A minibinder against the endonuclease Cas2

The starting design was a 93-residue minibinder that lay edge to edge with a strand of its target, the CRISPR-associated endonuclease Cas2 from Actinomycetes. Nothing was assayed: every structure and every effect on binding is a model's prediction.

Target sequence: MILVYDTAVERNPKVLKTCRKYLHWTQRSVFHGELSTAQYRALMAALKTTIDQDYDSIVTYTVRSPDMIETSTIGIDLGGPGDII

Starting design: GRSFEVRDADEIEAFLRELAAGDSSLARLLRAYGDIILAQLRRFFERYLRSGERLLFSYRFEEDPDGIATADFTLEIGPRALTVFVVQRLPSS

Predicted starting complex, target first:
Amino acid sequence: MILVYDTAVERNPKVLKTCRKYLHWTQRSVFHGELSTAQYRALMAALKTTIDQDYDSIVTYTVRSPDMIETSTIGIDLGGPGDII
Amino acid sequence: GRSFEVRDADEIEAFLRELAAGDSSLARLLRAYGDIILAQLRRFFERYLRSGERLLFSYRFEEDPDGIATADFTLEIGPRALTVFVVQRLPSS
């Protein structure tokens, strides 16, 4: 999983802390191949409450298959985020 | 993790390439994802860079006992900061 976030500089540390908290929790949820959709959705919800959705942008990149990367965006759309593939 | 000032994306590319040449878990992550990381950083430069600004680049890397790696790469330009955050299970060496 890759997250790319463009935020006001003062909010960046809180977004980072949120990512580390939830992703450490996910890593410690012990069952191989049992990454919970609910844990992913909890991270997305926490990020939405952490950012200013009128100023900040978060894009997530999730590998669905060897040839497919799924993207999603929270906050403002800064354009062309998915064409990096 | 380390922090230092950079003037452009070429300095970041040179640094990441040097890190990727080693034998560490971070080097393996950068060989797998370095092009994506750099592309995001270059876009951020193109969008916001103003002439003569000093830019703070920082990164951190952690690997837990289960082989799951986390890395974050942050670039600050004026009032904005971009972070590329990577969470990946690295292949065993």

Target residues are marked as such throughout; all others are the binder's. Along strand 4, A81, T83, F85 and V87 formed backbone hydrogen bonds with target T7, Y5, L3 and M1. The intervening L82, V84 and V86 joined helix 2 in covering target I2, V4 and D6. On the opposite face, F85 and residues of strands 2 and 3 met the target helix bearing L16 and R20. Each step was made on the best design so far, called the parent.

Step 1. The binder with Y48R/D66R was predicted to bind more avidly than the starting design and became the parent. In helix 2, Y48R gave up a hydrogen bond to target D6, while loop residue 66, previously without a stable contact, now rested against target H32. Either that contact or the removal of an acid may have helped, but neither substitution was tested alone.

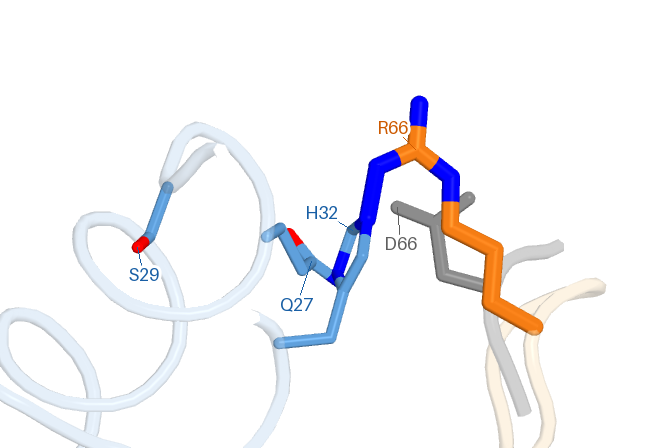
D66R near target Q27, S29 and H32, with the old side chain gray, the new one orange and target residues blue. Here and below, any dashes link polar atoms that lie close in one sampled model; the discussion ignores those that don't recur across predictions.

Step 2. With R60D/R66S, modelled binding was much like that of the parent, which was kept. On strand 2, R60D turned a like-charge approach to target R20 into a salt bridge, while S66 lost target H32 and only grazed target Q27. The effects may have cancelled, or both may have been small.

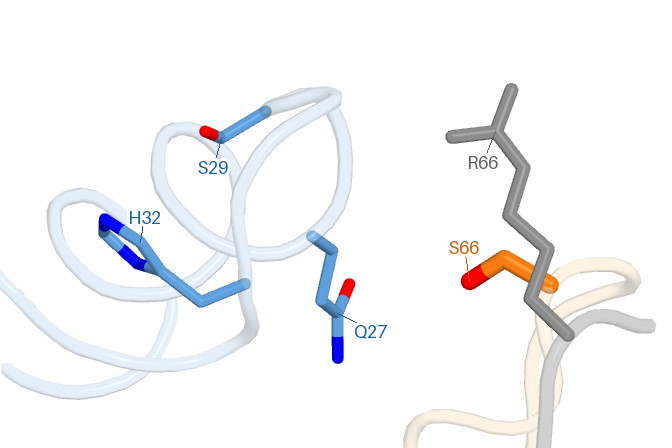
R66S beside target Q27, S29 and H32.

Step 3. The I36V/A81L variant was expected to bind less tightly than the parent and was dropped. Residue 36, in helix 2, shifted from target I85 to target I84. L81 kept the alanine's contacts with target T7, V9 and N12 and added a hydrogen bond from its backbone to the last. These contacts did not explain the decline.

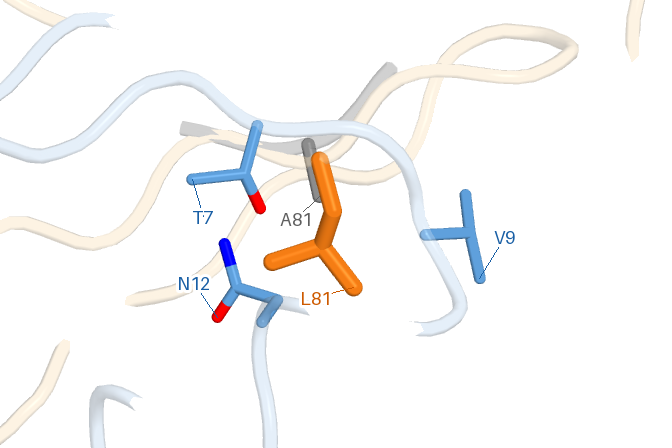
A81L among target T7, V9 and N12.

Step 4. In the model, Q40E/R60D appeared neutral, and the parent stood. E40, in helix 2, stayed against target V4 and gained a hydrogen bond to target Y61. D60 again paired with target R20, while I36 lost target I85. New polar pairings brought no net advantage, perhaps because they must compete with water.

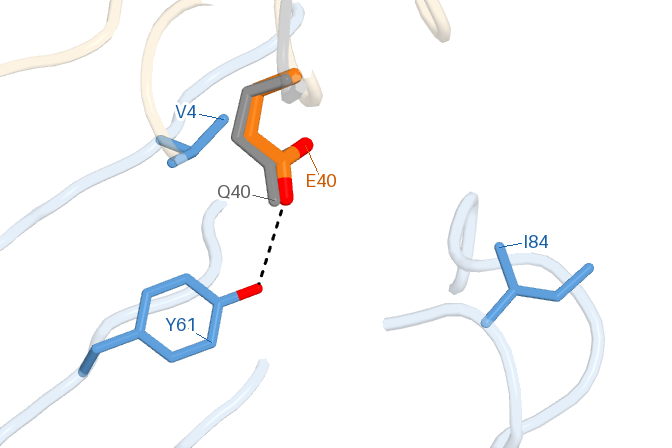
Q40E with target V4, Y61 and I84.

Step 5. The binder with F44Y/R89L was predicted to bind far less avidly than the parent and was discarded. Target D6 gained a hydrogen bond from Y44 in helix 2 and a salt bridge from R48. On strand 4, however, R89 had lain against target H32 and bonded to its backbone, whereas leucine, with no side-chain donor, merely brushed target G33. Losing that anchor or burying the new hydroxyl could have been responsible.

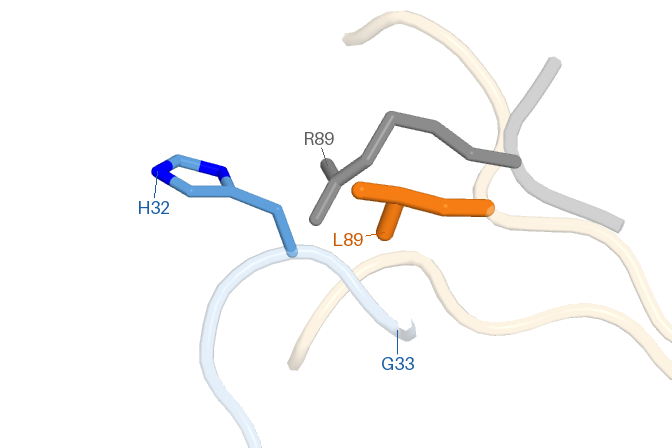
R89L beside target H32 and G33.

Step 6. As for L41M/L56R/T70A, computed binding roughly matched the parent's, and none was retained. Positions 41 in helix 2 and 56 in strand 2 had no lasting hold on the target before or after. On strand 3, A70 touched target L23 as threonine had, suggesting that the hydroxyl was dispensable.

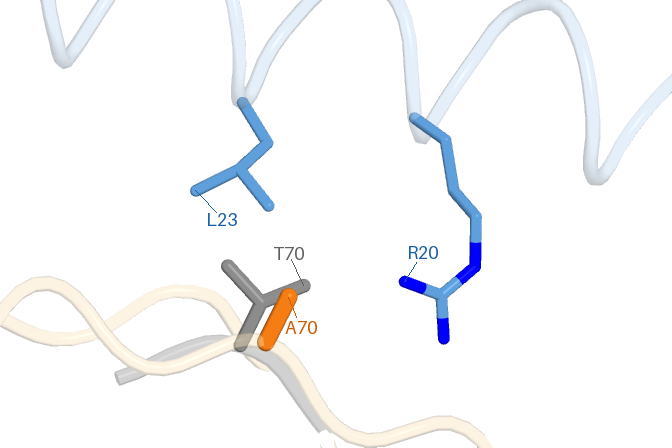
T70A near target R20 and L23.

Step 7. The R43A/R66A variant was expected to bind about as tightly as the parent, which remained. Truncation removed a hydrogen bond from R43 in helix 2 to the backbone of target G79, along with the contact between R66 and target H32. R80 meanwhile settled against target D6. Neither lost arginine seemed essential.

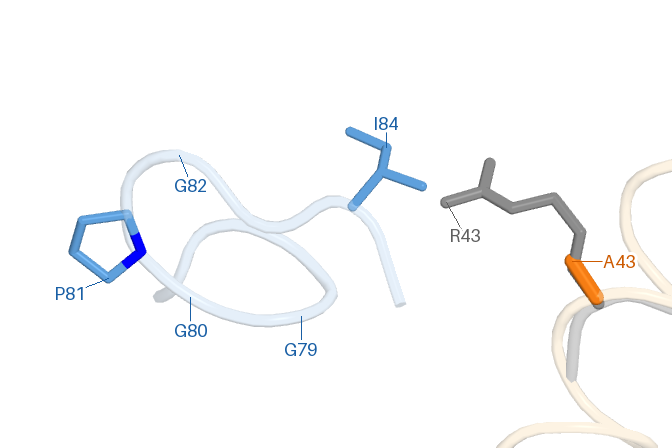
R43A alongside target G79, G80, P81, G82 and I84.

Step 8. R60D/P79D/F85Y appeared to boost predicted binding, and all three passed into a new parent. D60 took over the salt bridge to target R20 from E62, and loop residue 79 kept its backbone bond to target V9. Y85 retained target L3, L16, C19 and R20 and also reached target L23. R80 moved from target Y55 toward target T7, A8 and R11. Since R60D had twice accompanied no gain, the other substitutions or the combination probably mattered.

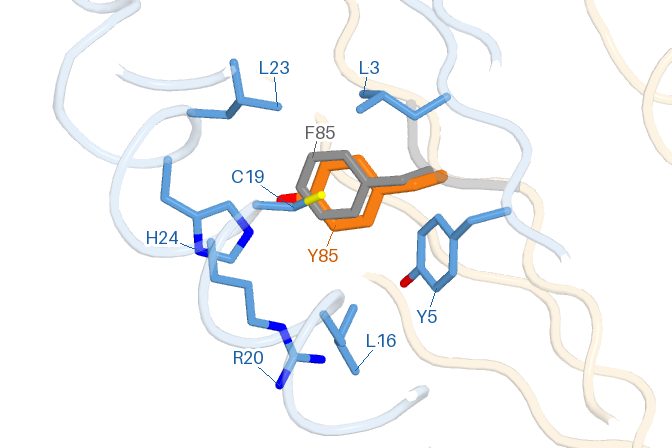
F85Y amid target L3, L16, C19, R20 and L23.

Step 9. The binder with I36F/R66S/Y85F was predicted to bind about as avidly as the parent and was not adopted. F36 exchanged target I84 for a broad hydrophobic patch of target I2, V4, Y61 and I69, while Y33 slid from target I2 to target V63 and P66. S66 removed a positive charge near target R28, and F85 kept the tyrosine's contacts. A gain at one site may have masked a loss at another.

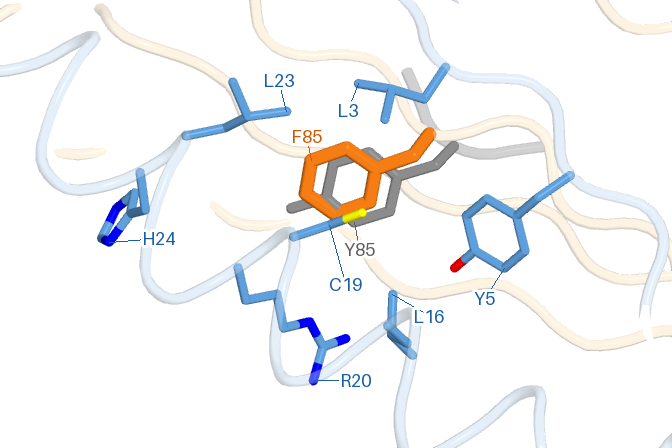
Y85F amid target L3, L16, C19, R20 and L23.

Step 10. With F44H/R47V, modelled binding was looser, so the parent was kept. Both helix 2 positions had faced target D6, the phenylalanine lying against it and the arginine forming a salt bridge. Histidine scarcely reached it, and valine made no stable contact. R48 supplied a replacement salt bridge, which suggests that charge pairing alone could not stand in for the original arrangement.

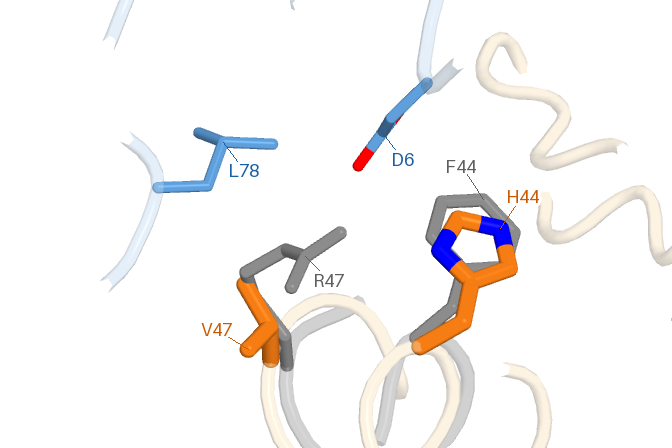
F44H and R47V with target D6 and L78.

Step 11. The R66D/Y85F variant was expected to bind less tightly than the parent and was set aside. D66 lay against target F31, ending the like-charge approach to target R28; F85 preserved the tyrosine's contacts; and I36 moved from target I84 to target I2. The contacts offered no clear cause. Both substitutions reversed parts of earlier gains, so the restored acid, the missing hydroxyl or both may have been costly.

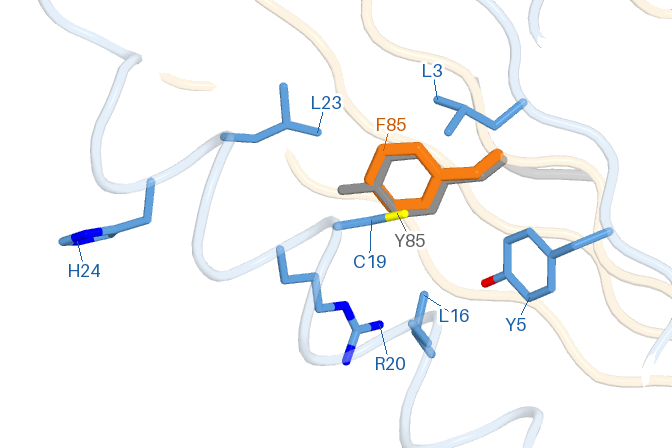
Y85F with target L3, Y5, L16, C19, R20, L23 and H24.

Step 12. In the model, T83I/V86Y appeared to compromise binding severely and was rejected. In the parent, T83 had lain on target Y5 and hydrogen-bonded to target N12, while V86 covered target I2. The variant could not be placed reliably, so its contacts are unknown. Loss of the threonine hydroxyl or added bulk at 86 may have upset the strand pairing.

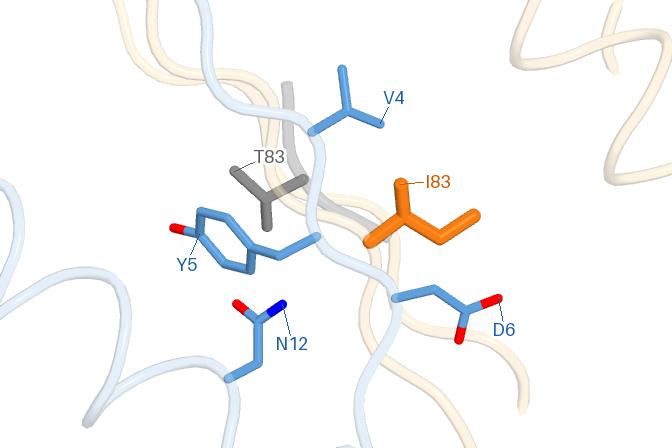
T83I, overlaid on the parent's pose, with target V4, Y5, D6 and N12.

Step 13. The binder with R47H/A81Y was predicted to bind far less avidly than the parent and went no further. No dependable arrangement of the complex emerged. Histidine, shorter and mostly uncharged, would poorly replace the salt bridge from R47 to target D6, and tyrosine may not have fitted where alanine nestled against target V9 and N12.

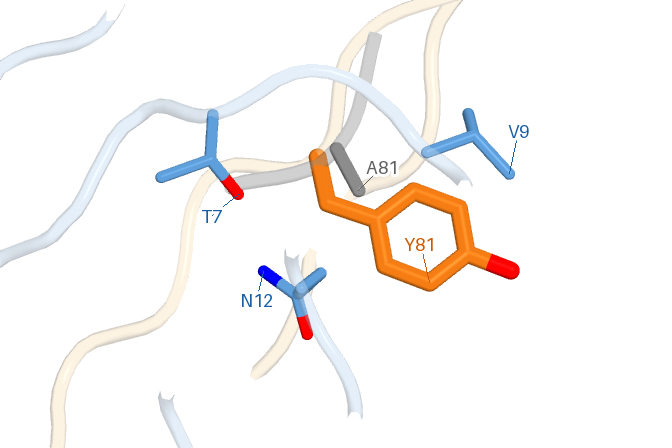
A81Y among target T7, V9 and N12.

Step 14. For L82W/V86W, computed binding was far looser, and the parent stood. The tryptophans still touched target V4 and I2, respectively, but contacts shifted elsewhere. I36, D60 and R80 lost target I84, R20 and A8, while Q40 and R48 gained polar bonds to target Y61 and D6. The large rings plausibly pushed the surrounding interface out of place.

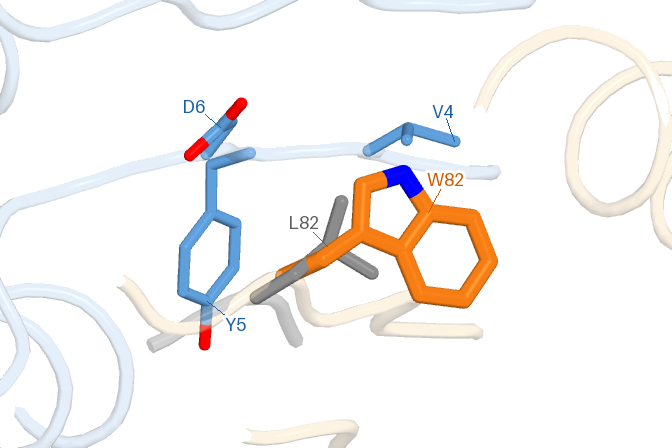
L82W beside target V4, Y5 and D6.

Step 15. The Q40Y/A81N variant was expected to bind much less tightly than the parent and was dropped. Q40 had rested on target V4 and I84, and A81 on target V9 and N12, but the variant's placement was too uncertain to interpret. Leucine, tyrosine and asparagine at 81 had now all accompanied losses, suggesting limited room, although each came with a second substitution.

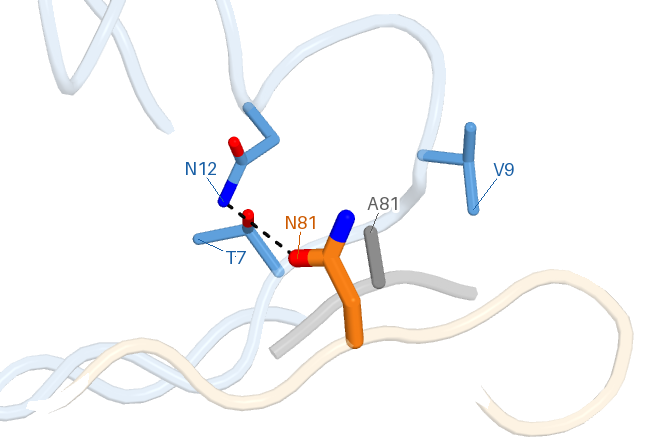
A81N among target T7, V9 and N12.

Step 16. T74I/V84R appeared to weaken predicted binding greatly and was not kept. T74, on strand 3, had only skimmed target N12, whereas V84 had sat on target V4 in the middle of the paired strand. The model found no convincing fit for the variant. Forcing a long, charged side chain into that hydrophobic contact seemed the likelier cause.

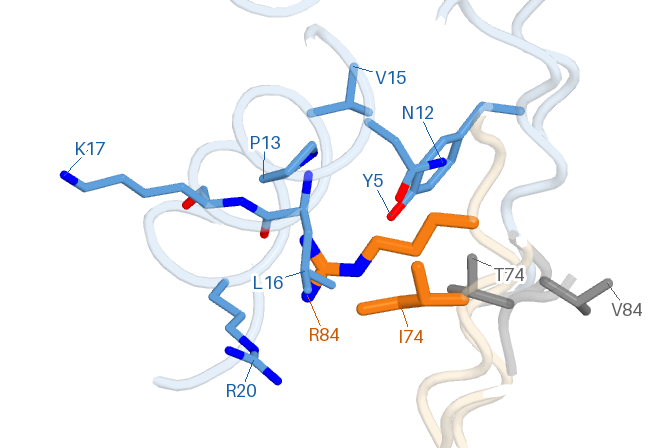
T74I and V84R, overlaid on the parent's pose, with target Y5, N12, L16 and R20.

Step 17. The binder with R66Q/T74Q was predicted to bind about as avidly as the parent, which stayed. Q66 removed the charge near target R28 and lightly touched target F31. Q74 turned a marginal contact with target N12 into a hydrogen bond, and further bonds linked A81 to target N12 and R43 to target G79. Again, extra hydrogen bonds brought no evident benefit.

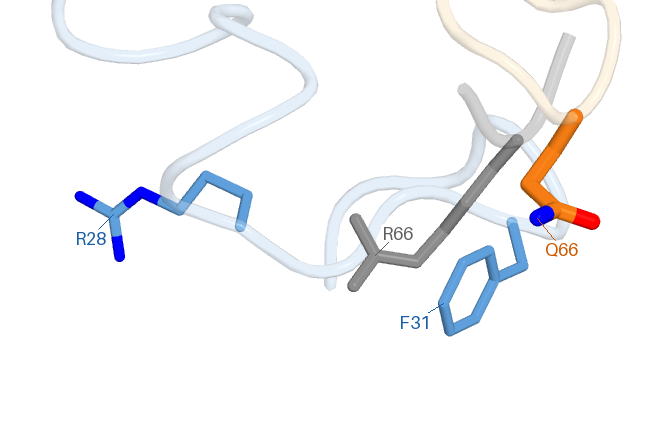
R66Q near target R28 and F31.

Step 18. With I36F/F57L, modelled binding was tighter than the parent's, and both were kept. Where isoleucine had touched target I84, F36 spread across target I2, V4, Y61 and I85. R66 and I68 gained target F31, and I68 target V30 too, while Y85 lost target R20 and L23. Residue 57, on strand 2, had no stable target contact in either form. The ring's wider hydrophobic coverage is an attractive explanation, but I36F gave no net gain with other partners in step 9, so an indirect contribution from F57L remains possible.

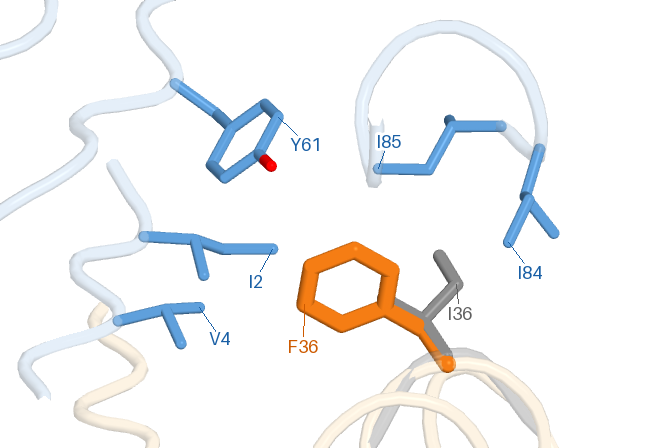
I36F with target I2, V4, Y61, I84 and I85.

The design from step 18 was the best overall and was predicted to bind far better than the starting design. It carried I36F/Y48R/F57L/R60D/D66R/P79D/F85Y.

Final design: GRSFEVRDADEIEAFLRELAAGDSSLARLLRAYGDFILAQLRRFFERRLRSGERLLLSYDFEEDPRGIATADFTLEIGDRALTVYVVQRLPSS

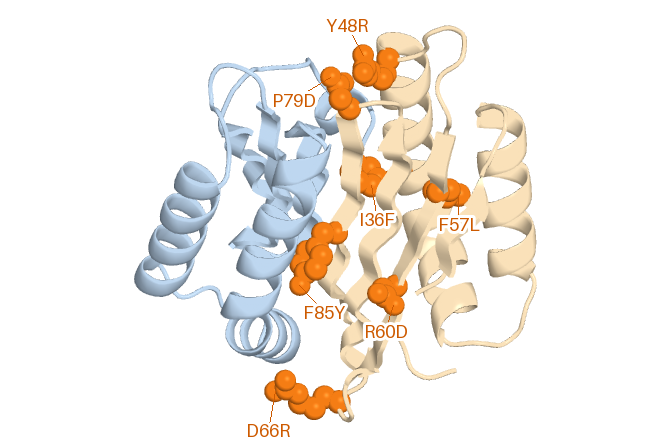
The final complex, with the target pale blue, the binder pale orange and side chains that differ from the start as orange spheres.

For this target, the predictions favor a binder strand, here residues 81 to 87, paired with the target's first strand. They favor alanine at 81, threonine at 83 within hydrogen-bonding reach of target N12, and modest aliphatic side chains at 82, 84 and 86 over target V4 and I2. Aromatic rings appear better placed at 85, where tyrosine meets target L3, L16 and C19, and at 36, where phenylalanine covers target I2, V4 and Y61.

Around this core, the favored design has F44, R47 and R80 at target D6, R89 at the target backbone around F31, and acids facing target R20, which paired with E62 and D72 rather than D60 in the final model. Position 66 tolerates arginine and several neutral residues, though aspartate appears less suitable, and extra peripheral hydrogen bonds offer little. Because substitutions always came in groups, these assignments are inferences. The most consistent predicted warning is against enlarging 81 or putting bulky rings or charge on the face formed by 82, 84 and 86.